Changing a minibinder against a PD-(D/E)XK endonuclease-like protein

The target is a PD-(D/E)XK endonuclease-like domain-containing protein from Micromonosporaceae, possibly just one domain of it. Its site is a largely nonpolar helical surface bordered by loops.

Target sequence: MASGAAAHLRLAPPPRGHLVTAGLPFGVGSVVQLAEQHYCYGLGTLTLRIVEVGRRVRRTDGLWIHMRGVQLGSPPRQRRVLARLDAIQTQPVPIPVTHIPVRPGWDCAGCGAAWPCPDRRRRLLDRYAGNPAALGIYLSTQMTAAVPDLRHLPPEELYERFLGWLRLA

The starting minibinder, 84 residues long: MKSKKFSKALKKLEKIAKYNQRALQRAKNNPTPPGTQIAILLVLILKFIIELFKNNGGKIDSAETKKALEEFLEAVEELKEEYQ

Predicted starting complex, target first:
């Protein structure tokens, strides 16, 4: 027997520089590539920045895993996929994190938090230092654009999300 | 950098805010049409923007602020057309 500890079925650690989830070689923040035949509703090769790692699913052909992420491309697109676990190819190339909203959910493309995410909020405050009026107006424009996408949320919740975190002083 | 165009835009914003607030008050006792949530949101946004200008009026004389305001007004017009 190669190892008595194999009963715990640990996977090899992922390469350094990636977030690790539950003993997987990839995690939140990893960029992975999936061939068309290795994910459900496969349509071409998918390059995905992972924002959420979901549950594993045992199937007759092996172990599969639910994931949510941002398909890298122009434009980036939010995706939910069920992928063959042993076919996921981690990409070690550093990819700049862009904290822009992905429609229609308005989740952050870079980190998956509700946009404007904490990182975007910090950068906006820095960028608009000395001109809080322009920042407030910019976010009001984004909120207005979000209305058709987020009409299921109460108006007060949208206000708090886009504008309520601003201090006008 | 305050211009007649900038001052006119502020007056337009105030007019839009008052109109939407009156429309929302009239809809209070009726089944909410699909546009009432939008009217509430526009009132909230416009009151926030007016407060921004009142609190920061002397600091907002810039091309950046003017461009932001024009883009906001365009976004409002697009939203209104969608829910006409």
């Amino acid at each position: 027997m190669a190892s008595g500890a194999a009963a715990h079925l640990r996977l090899a650690p992922p390469p350094r520089g990636h977030l690790v989830t539950a003993g997987l070689p990839f995690g939140v923040g990893s960029v992975v590539q999936l061939a068309e035949q290795h994910y459900c509703y496969g349509l071409g090769t998918l390059t995905l920045r992972i924002v959420e790692v979901g549950r594993r699913v045992r199937r007759t052909d092996g172990l599969w895993i639910h994931m949510r992420g941002v398909q890298l491309g122009s434009p980036p697109r939010q995706r939910r996929v069920l992928a063959r676990l042993d076919a996921i190819q981690t990409q070690p190339v550093p990819i700049p994190v862009t904290h822009i909203p992905v429609r229609p959910g308005w989740d952050c493309a870079g980190c998956g938090a509700a946009w404007p995410c904490p990182d975007r909020r910090r950068r906006l405050l820095d960028r608009y230092a000395g001109n809080p009026a322009a920042l407030g107006i910019y976010l009001s424009t984004q909120m207005t654009a979000a209305v058709p996408d987020l009409r299921h949320l109460p108006p007060e919740e949208l206000y708090e999300r886009f504008l309520g975190w601003l201090r006008l002083a | 950098m305050k211009s007649k165009k900038f001052s006119k835009a502020l007056k337009k914003l105030e007019k839009i805010a008052k109109y939407n607030q009156r429309a929302l008050q009239r809809a209070k006792n009726n089944p909410t049409p699909p546009g009432t949530q939008i009217a509430i949101l526009l009132v909230l946004i416009l009151k926030f923007i007016i407060e921004l200008f009142k609190n920061n009026g002397g600091k907002i004389d810039s091309a950046e602020t003017k461009k932001a305001l024009e883009e906001f007004l365009e976004a409002v017009e697009e939203l209104k057309e969608e829910y006409q």

The binder's second helix runs from the target's Arg151 and Pro155, past Met143 and Tyr159, to Gly136 and Leu168. Its third helix follows target residues Asn131, Ile137, Thr144 and Pro148. Throughout, residues numbered above 84 are the target's, and all others named are the binder's.

Structures and binding outcomes alike come from computational prediction, not from measurement. Each candidate is made from, and compared with, the incumbent, the best design so far.

1. L44I, A68V and E71G together are predicted to weaken binding greatly. In the starting design, Leu44 rests on the target's Tyr159, Ala68 meets Ile137, and Glu71 grazes Thr141. The candidate cannot be placed reliably, so its contacts are unknown. Glycine and the beta-branched isoleucine and valine all suit helices less than the residues they replace, which may contribute.

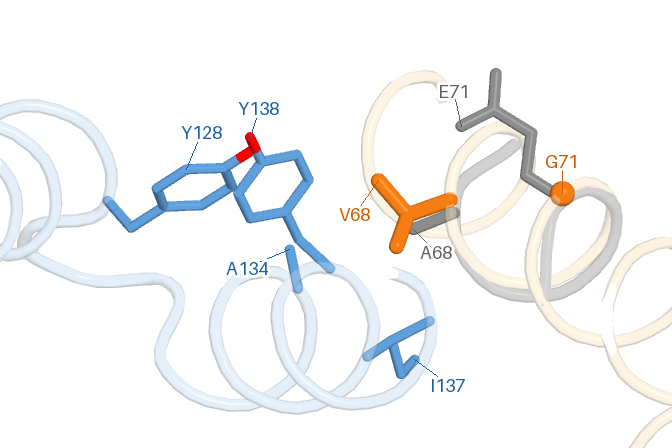
A68V and E71G, with old side chains gray, new ones orange, and target residues Tyr128, Ala134, Ile137 and Tyr138 blue. The close-ups each come from a single predicted structure, whose polar contacts are dashed; the discussion ignores those that don't recur across predictions.

2. With L46A and K59Q, computed binding goes up, and both changes are kept. Position 46 has no lasting target contact before or after. Lys59 has none either, but Gln59 hydrogen-bonds to the backbone of the target's Gly130 and lies against Asn131 and Pro132. An amide pairs well with exposed backbone, although the gain cannot be assigned to either change.

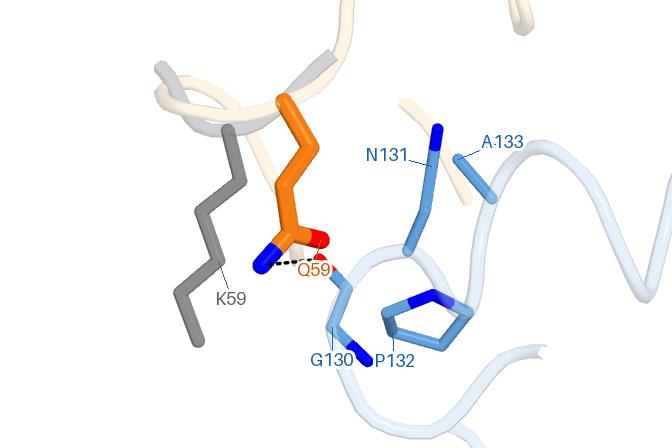
K59Q beside target residues Gly130, Asn131, Pro132 and Ala133.

3. F48V, N56Y and S62Q are strongly disfavored by the calculation. The incumbent's Phe48 sits among the target's Gly136, Tyr159, Leu163, Leu166 and Leu168, while Asn56 brushes Pro132 and Ala133, and Ser62 hydrogen-bonds to Asn131. Valine is probably too short to replace the ring, but no trustworthy arrangement of the new complex is available to show this.

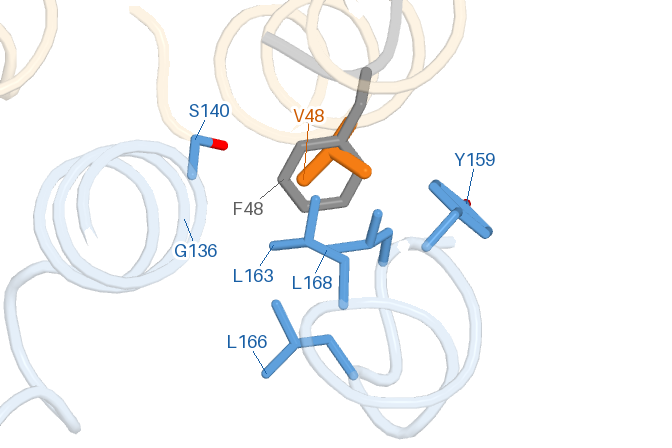
F48V among target residues Gly136, Tyr159, Leu163, Leu166 and Leu168.

4. The pair F48I and L69D comes out far behind in the prediction. Again the binder's placement is uncertain. Isoleucine stays hydrophobic but lacks the breadth of Phe48. Leu69 only skims the target's Ile137, so aspartate there may do its harm by putting charge into the binder's own core.

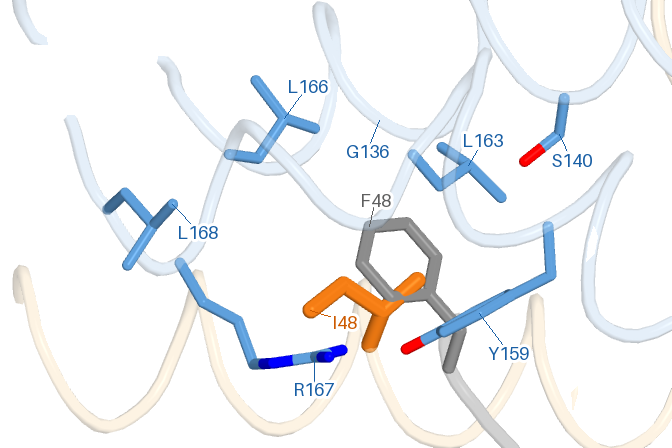
F48I with target residues Gly136, Tyr159, Leu163, Leu166 and Leu168.

5. F48L with Q59S is predicted to destabilize the complex. Of the ring's target partners, Leu48 retains only Leu163, and Ser59 gives up glutamine's contacts with Gly130, Asn131 and Pro132. The binder's Glu64 also loses its hydrogen bond to Asn131. Leu52 and Asn56 now reach Pro132, apparently without making up the difference.

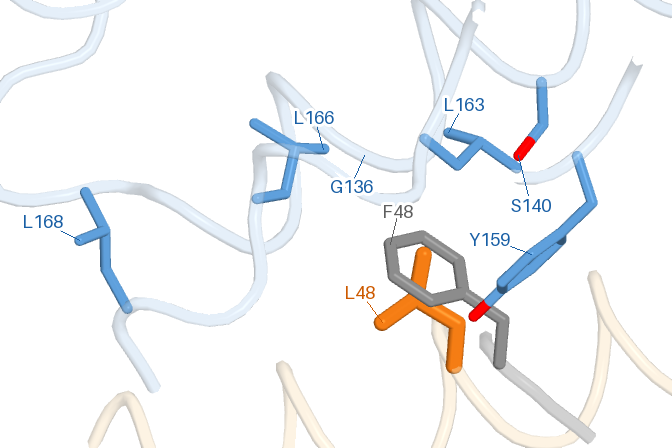
F48L near target residues Gly136, Tyr159, Leu163, Leu166 and Leu168.

6. I38V, I40T and L41T are predicted to strengthen binding, and this candidate becomes the incumbent. Position 38 still grazes the target's Val147, and position 40 still meets Pro155. Thr41 keeps Val147 but lets go of Met143, Pro155 and Leu158. Elsewhere, Leu44 gains Pro155, Ile49 trades Ile137 for Ser140, and Gln59 leaves Asn131. Smaller side chains may let the helix settle differently, though the contacts offer no clear explanation.

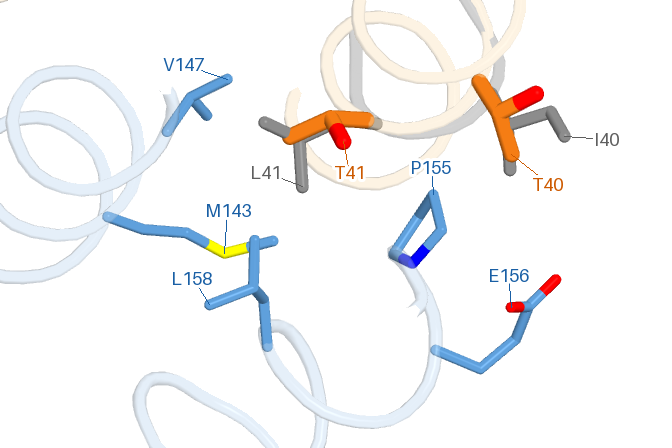
L41T and I40T with target residues Met143, Val147, Pro155, Glu156 and Leu158.

7. The calculation favors I45A with N55K, and both are carried forward. Ile45 presses on the target's Ser140 and Met143, whereas alanine only skims them and Thr144. Asn55 rests on Ala169, while lysine just brushes it and Leu168. However, Gln37 gains a hydrogen bond to the backbone of Leu150, Thr41 reaches Met143, and Ile49 regains Ile137. Less bulk at mid-helix may allow these neighbors a closer fit.

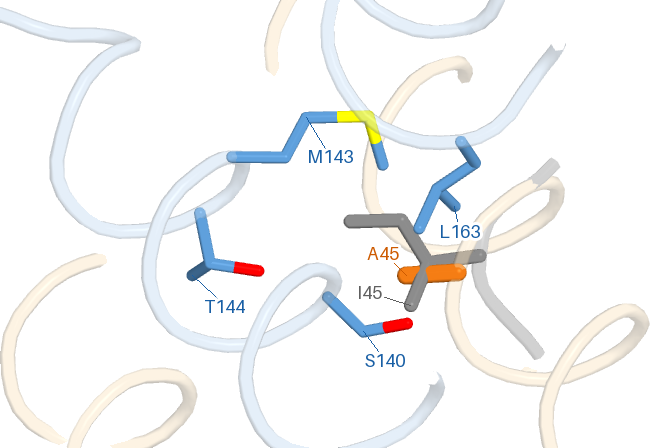
I45A facing target residues Ser140, Met143, Thr144 and Leu163.

8. F48L and Y83D send computed binding down. Asp83 forms a salt bridge with the target's Arg151, where tyrosine had only glancing contact with that residue and Pro148. But Leu48 again holds Leu163 alone, and Ser62 loses its hydrogen bond to Asn131. The lost nonpolar packing plausibly outweighs a charge pair at the rim.

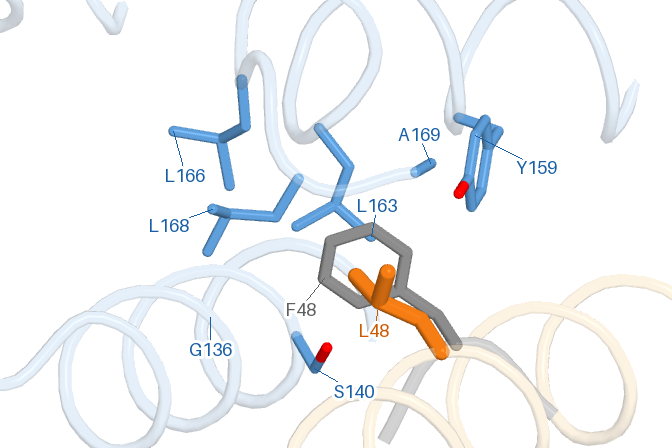
F48L amid target residues Gly136, Tyr159, Leu163, Leu166 and Leu168.

9. Q37S plus Q59M is disfavored by the calculation. Gln37 hydrogen-bonds to the target backbone at Leu150 and Leu153 and lies against Arg151 and Pro155. Serine merely grazes Leu153 and Pro155, so it seems too short to make those bonds. Met59 keeps Asn131 and exchanges Ala133 for Pro132, and its share in the outcome is unclear.

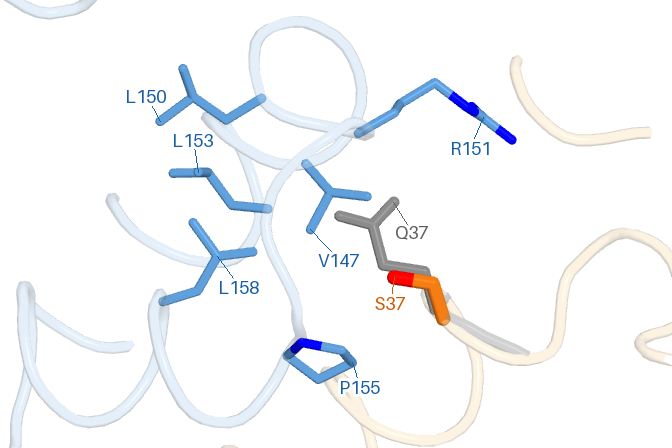
Q37S beside target residues Leu150, Arg151, Leu153 and Pro155.

10. N56Y and Y83F are predicted to stabilize the complex, giving a new incumbent. Asn56 hardly reaches the target's Pro132 and Ala133, but tyrosine settles against Pro132 and Leu168. Phe83 turns a light touch on Pro148 and Arg151 into steady packing. Aromatic rings fit well against proline, so either end of the interface may benefit. N56Y also appeared in candidate 3, a reminder that a losing combination does not condemn each member.

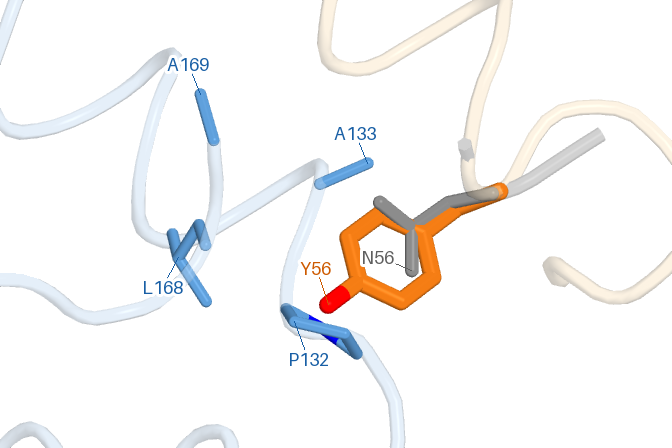
N56Y with target residues Pro132, Ala133, Leu168 and Ala169.

11. Q37S combined with I49V comes out behind in the prediction. Ser37 keeps the target's Pro155 but loses the backbone hydrogen bonds and the packing against Arg151. Val49, one carbon smaller than isoleucine, holds Ile137 but no longer Ser140. Both losses could matter, despite a new contact between the binder's Phe72 and Ile137.

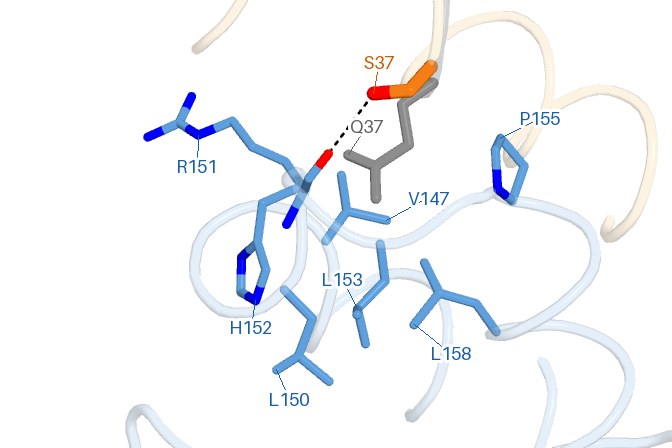
Q37S near target residues Leu150, Arg151, His152, Leu153 and Pro155.

12. T32D, Q37S and I49V are predicted to weaken binding. Position 32, in a binder loop, makes no lasting target contact as threonine or aspartate. Ser37 again lacks the bonds to Leu150 and Leu153, and Val49 again misses Ser140. The added charge does not rescue that pair.

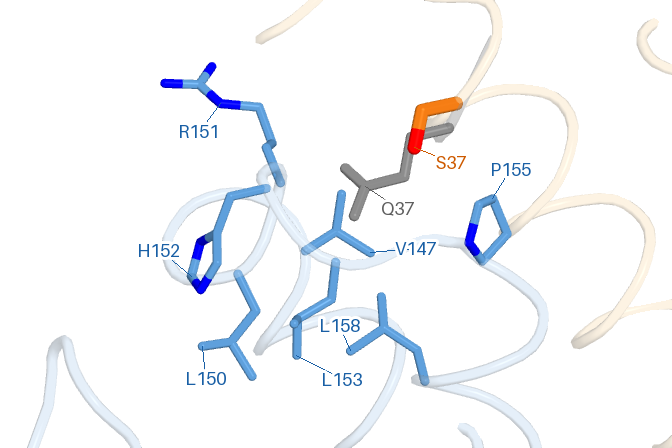
Q37S with target residues Val147, Leu150, Arg151, Leu153 and Pro155.

13. With Q37S and F48V, computed binding drops sharply. Ser37 only skims the target's Arg151, Leu153 and Pro155, while Val48 keeps Tyr159 and Leu163 but loses Gly136 and Leu166. Loosening two separate anchors on the same helix may explain the size of the fall.

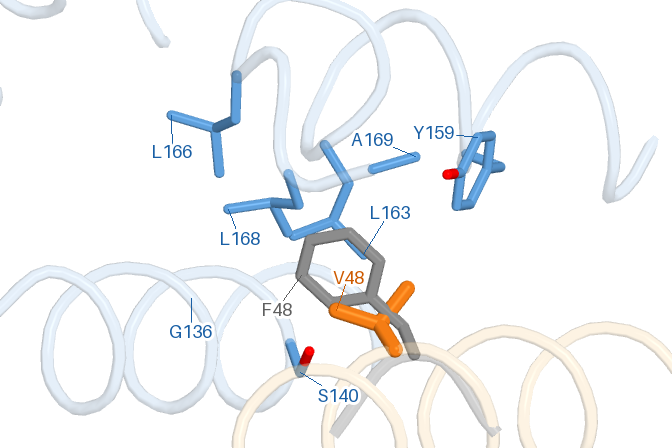
F48V facing target residues Gly136, Tyr159, Leu163 and Leu166.

14. F48V alongside E51M is predicted to destabilize the complex. Val48 now contacts only the target's Tyr159. Met51 reaches Leu168, whereas glutamate had no steady partner. The setback is smaller than in candidate 13, perhaps because Gln37 remains, perhaps because methionine restores some nonpolar contact.

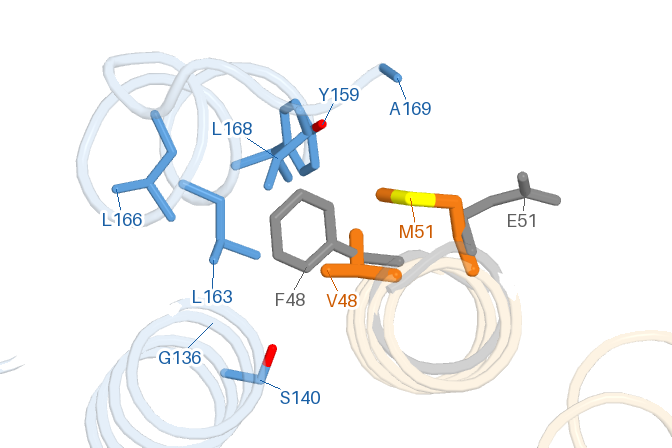
F48V and E51M with target residues Gly136, Tyr159, Leu163, Leu166 and Leu168.

15. A46L and E51M are disfavored by the calculation. Neither position holds a steady target contact before or after, so Met51 does not repeat its contact with Leu168. Gln37 loses its hydrogen bond to the target's Leu150. Restoring the original leucine might shift the binder's internal packing, but direct contacts do not explain the result.

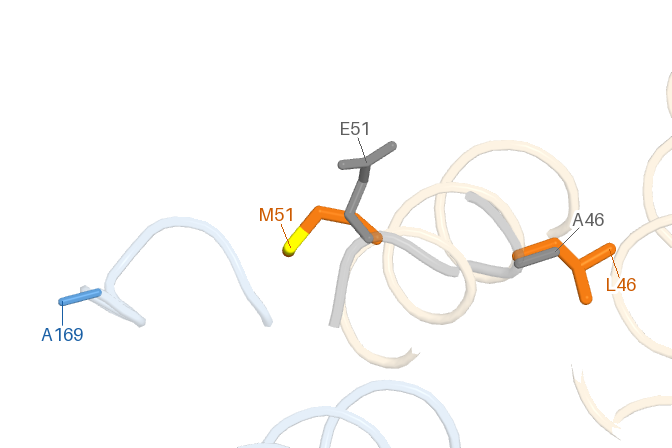
E51M and A46L with target residue Ala169.

16. A68L with L79V falls behind in the prediction. Leu68 adds the target's Ala134 and Tyr138 to alanine's contact with Ile137, while the binder's Glu64 loses Ala134. Val79 keeps Thr144 and Pro148 but loses Val147. Val38 gains Val147, and Lys55 gains Ala169. The larger residue at 68 may displace the helix, or the shorter one at 79 may leave a gap.

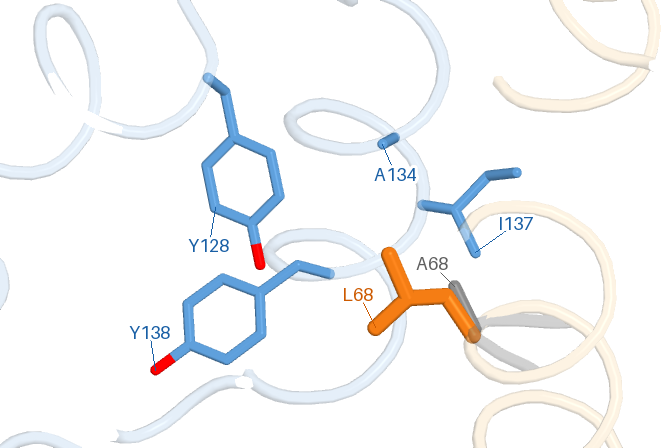
A68L, with the old binder laid onto the new pose, near target residues Tyr128, Ala134, Ile137 and Tyr138.

Candidate 10 is the best design overall, with a confidently modelled interface and predicted binding far better than the start. It carries I38V, I40T, L41T, I45A, L46A, N55K, N56Y, K59Q and Y83F.

Final sequence: MKSKKFSKALKKLEKIAKYNQRALQRAKNNPTPPGTQVATTLVLAAKFIIELFKKYGGQIDSAETKKALEEFLEAVEELKEEFQ

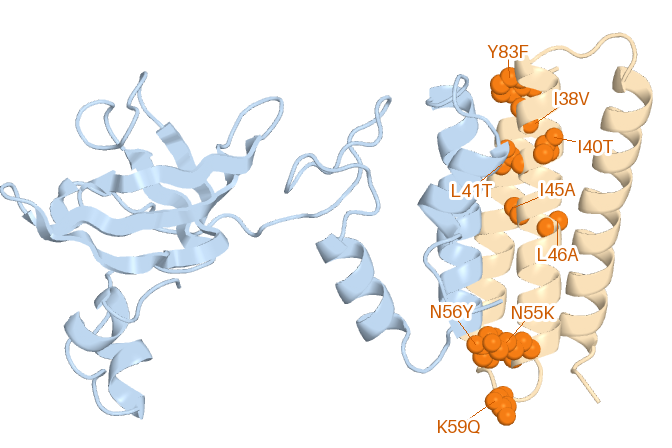
The final complex, with the target pale blue, the binder pale orange, and side chains that differ from the start as orange spheres.

Against this target, the predictions favor two anchors on the binder's second helix: a broad aromatic Phe48 for the nonpolar patch around Tyr159 and Leu163, and a Gln37 long enough to hydrogen-bond to the backbone at Leu150 and Leu153. Every candidate that replaces either one loses, although neither is ever changed alone. Between them, the favored designs have small residues at 40, 41 and 45, with Leu44 against Pro155 and Tyr159.

Around these anchors, the predictions favor keeping nonpolar Ile49 and compact Ala68 on the target's Ile137, and Leu79 across Thr144, Val147 and Pro148. They also favor aromatic rings at binder positions 56 and 83, against Pro132 and Pro148. Since all changes came in groups, these preferences are inferences. The predictions argue against shortening the anchors, putting glycine or a potentially buried charge into the third helix, and giving up central packing for an extra contact at the edge.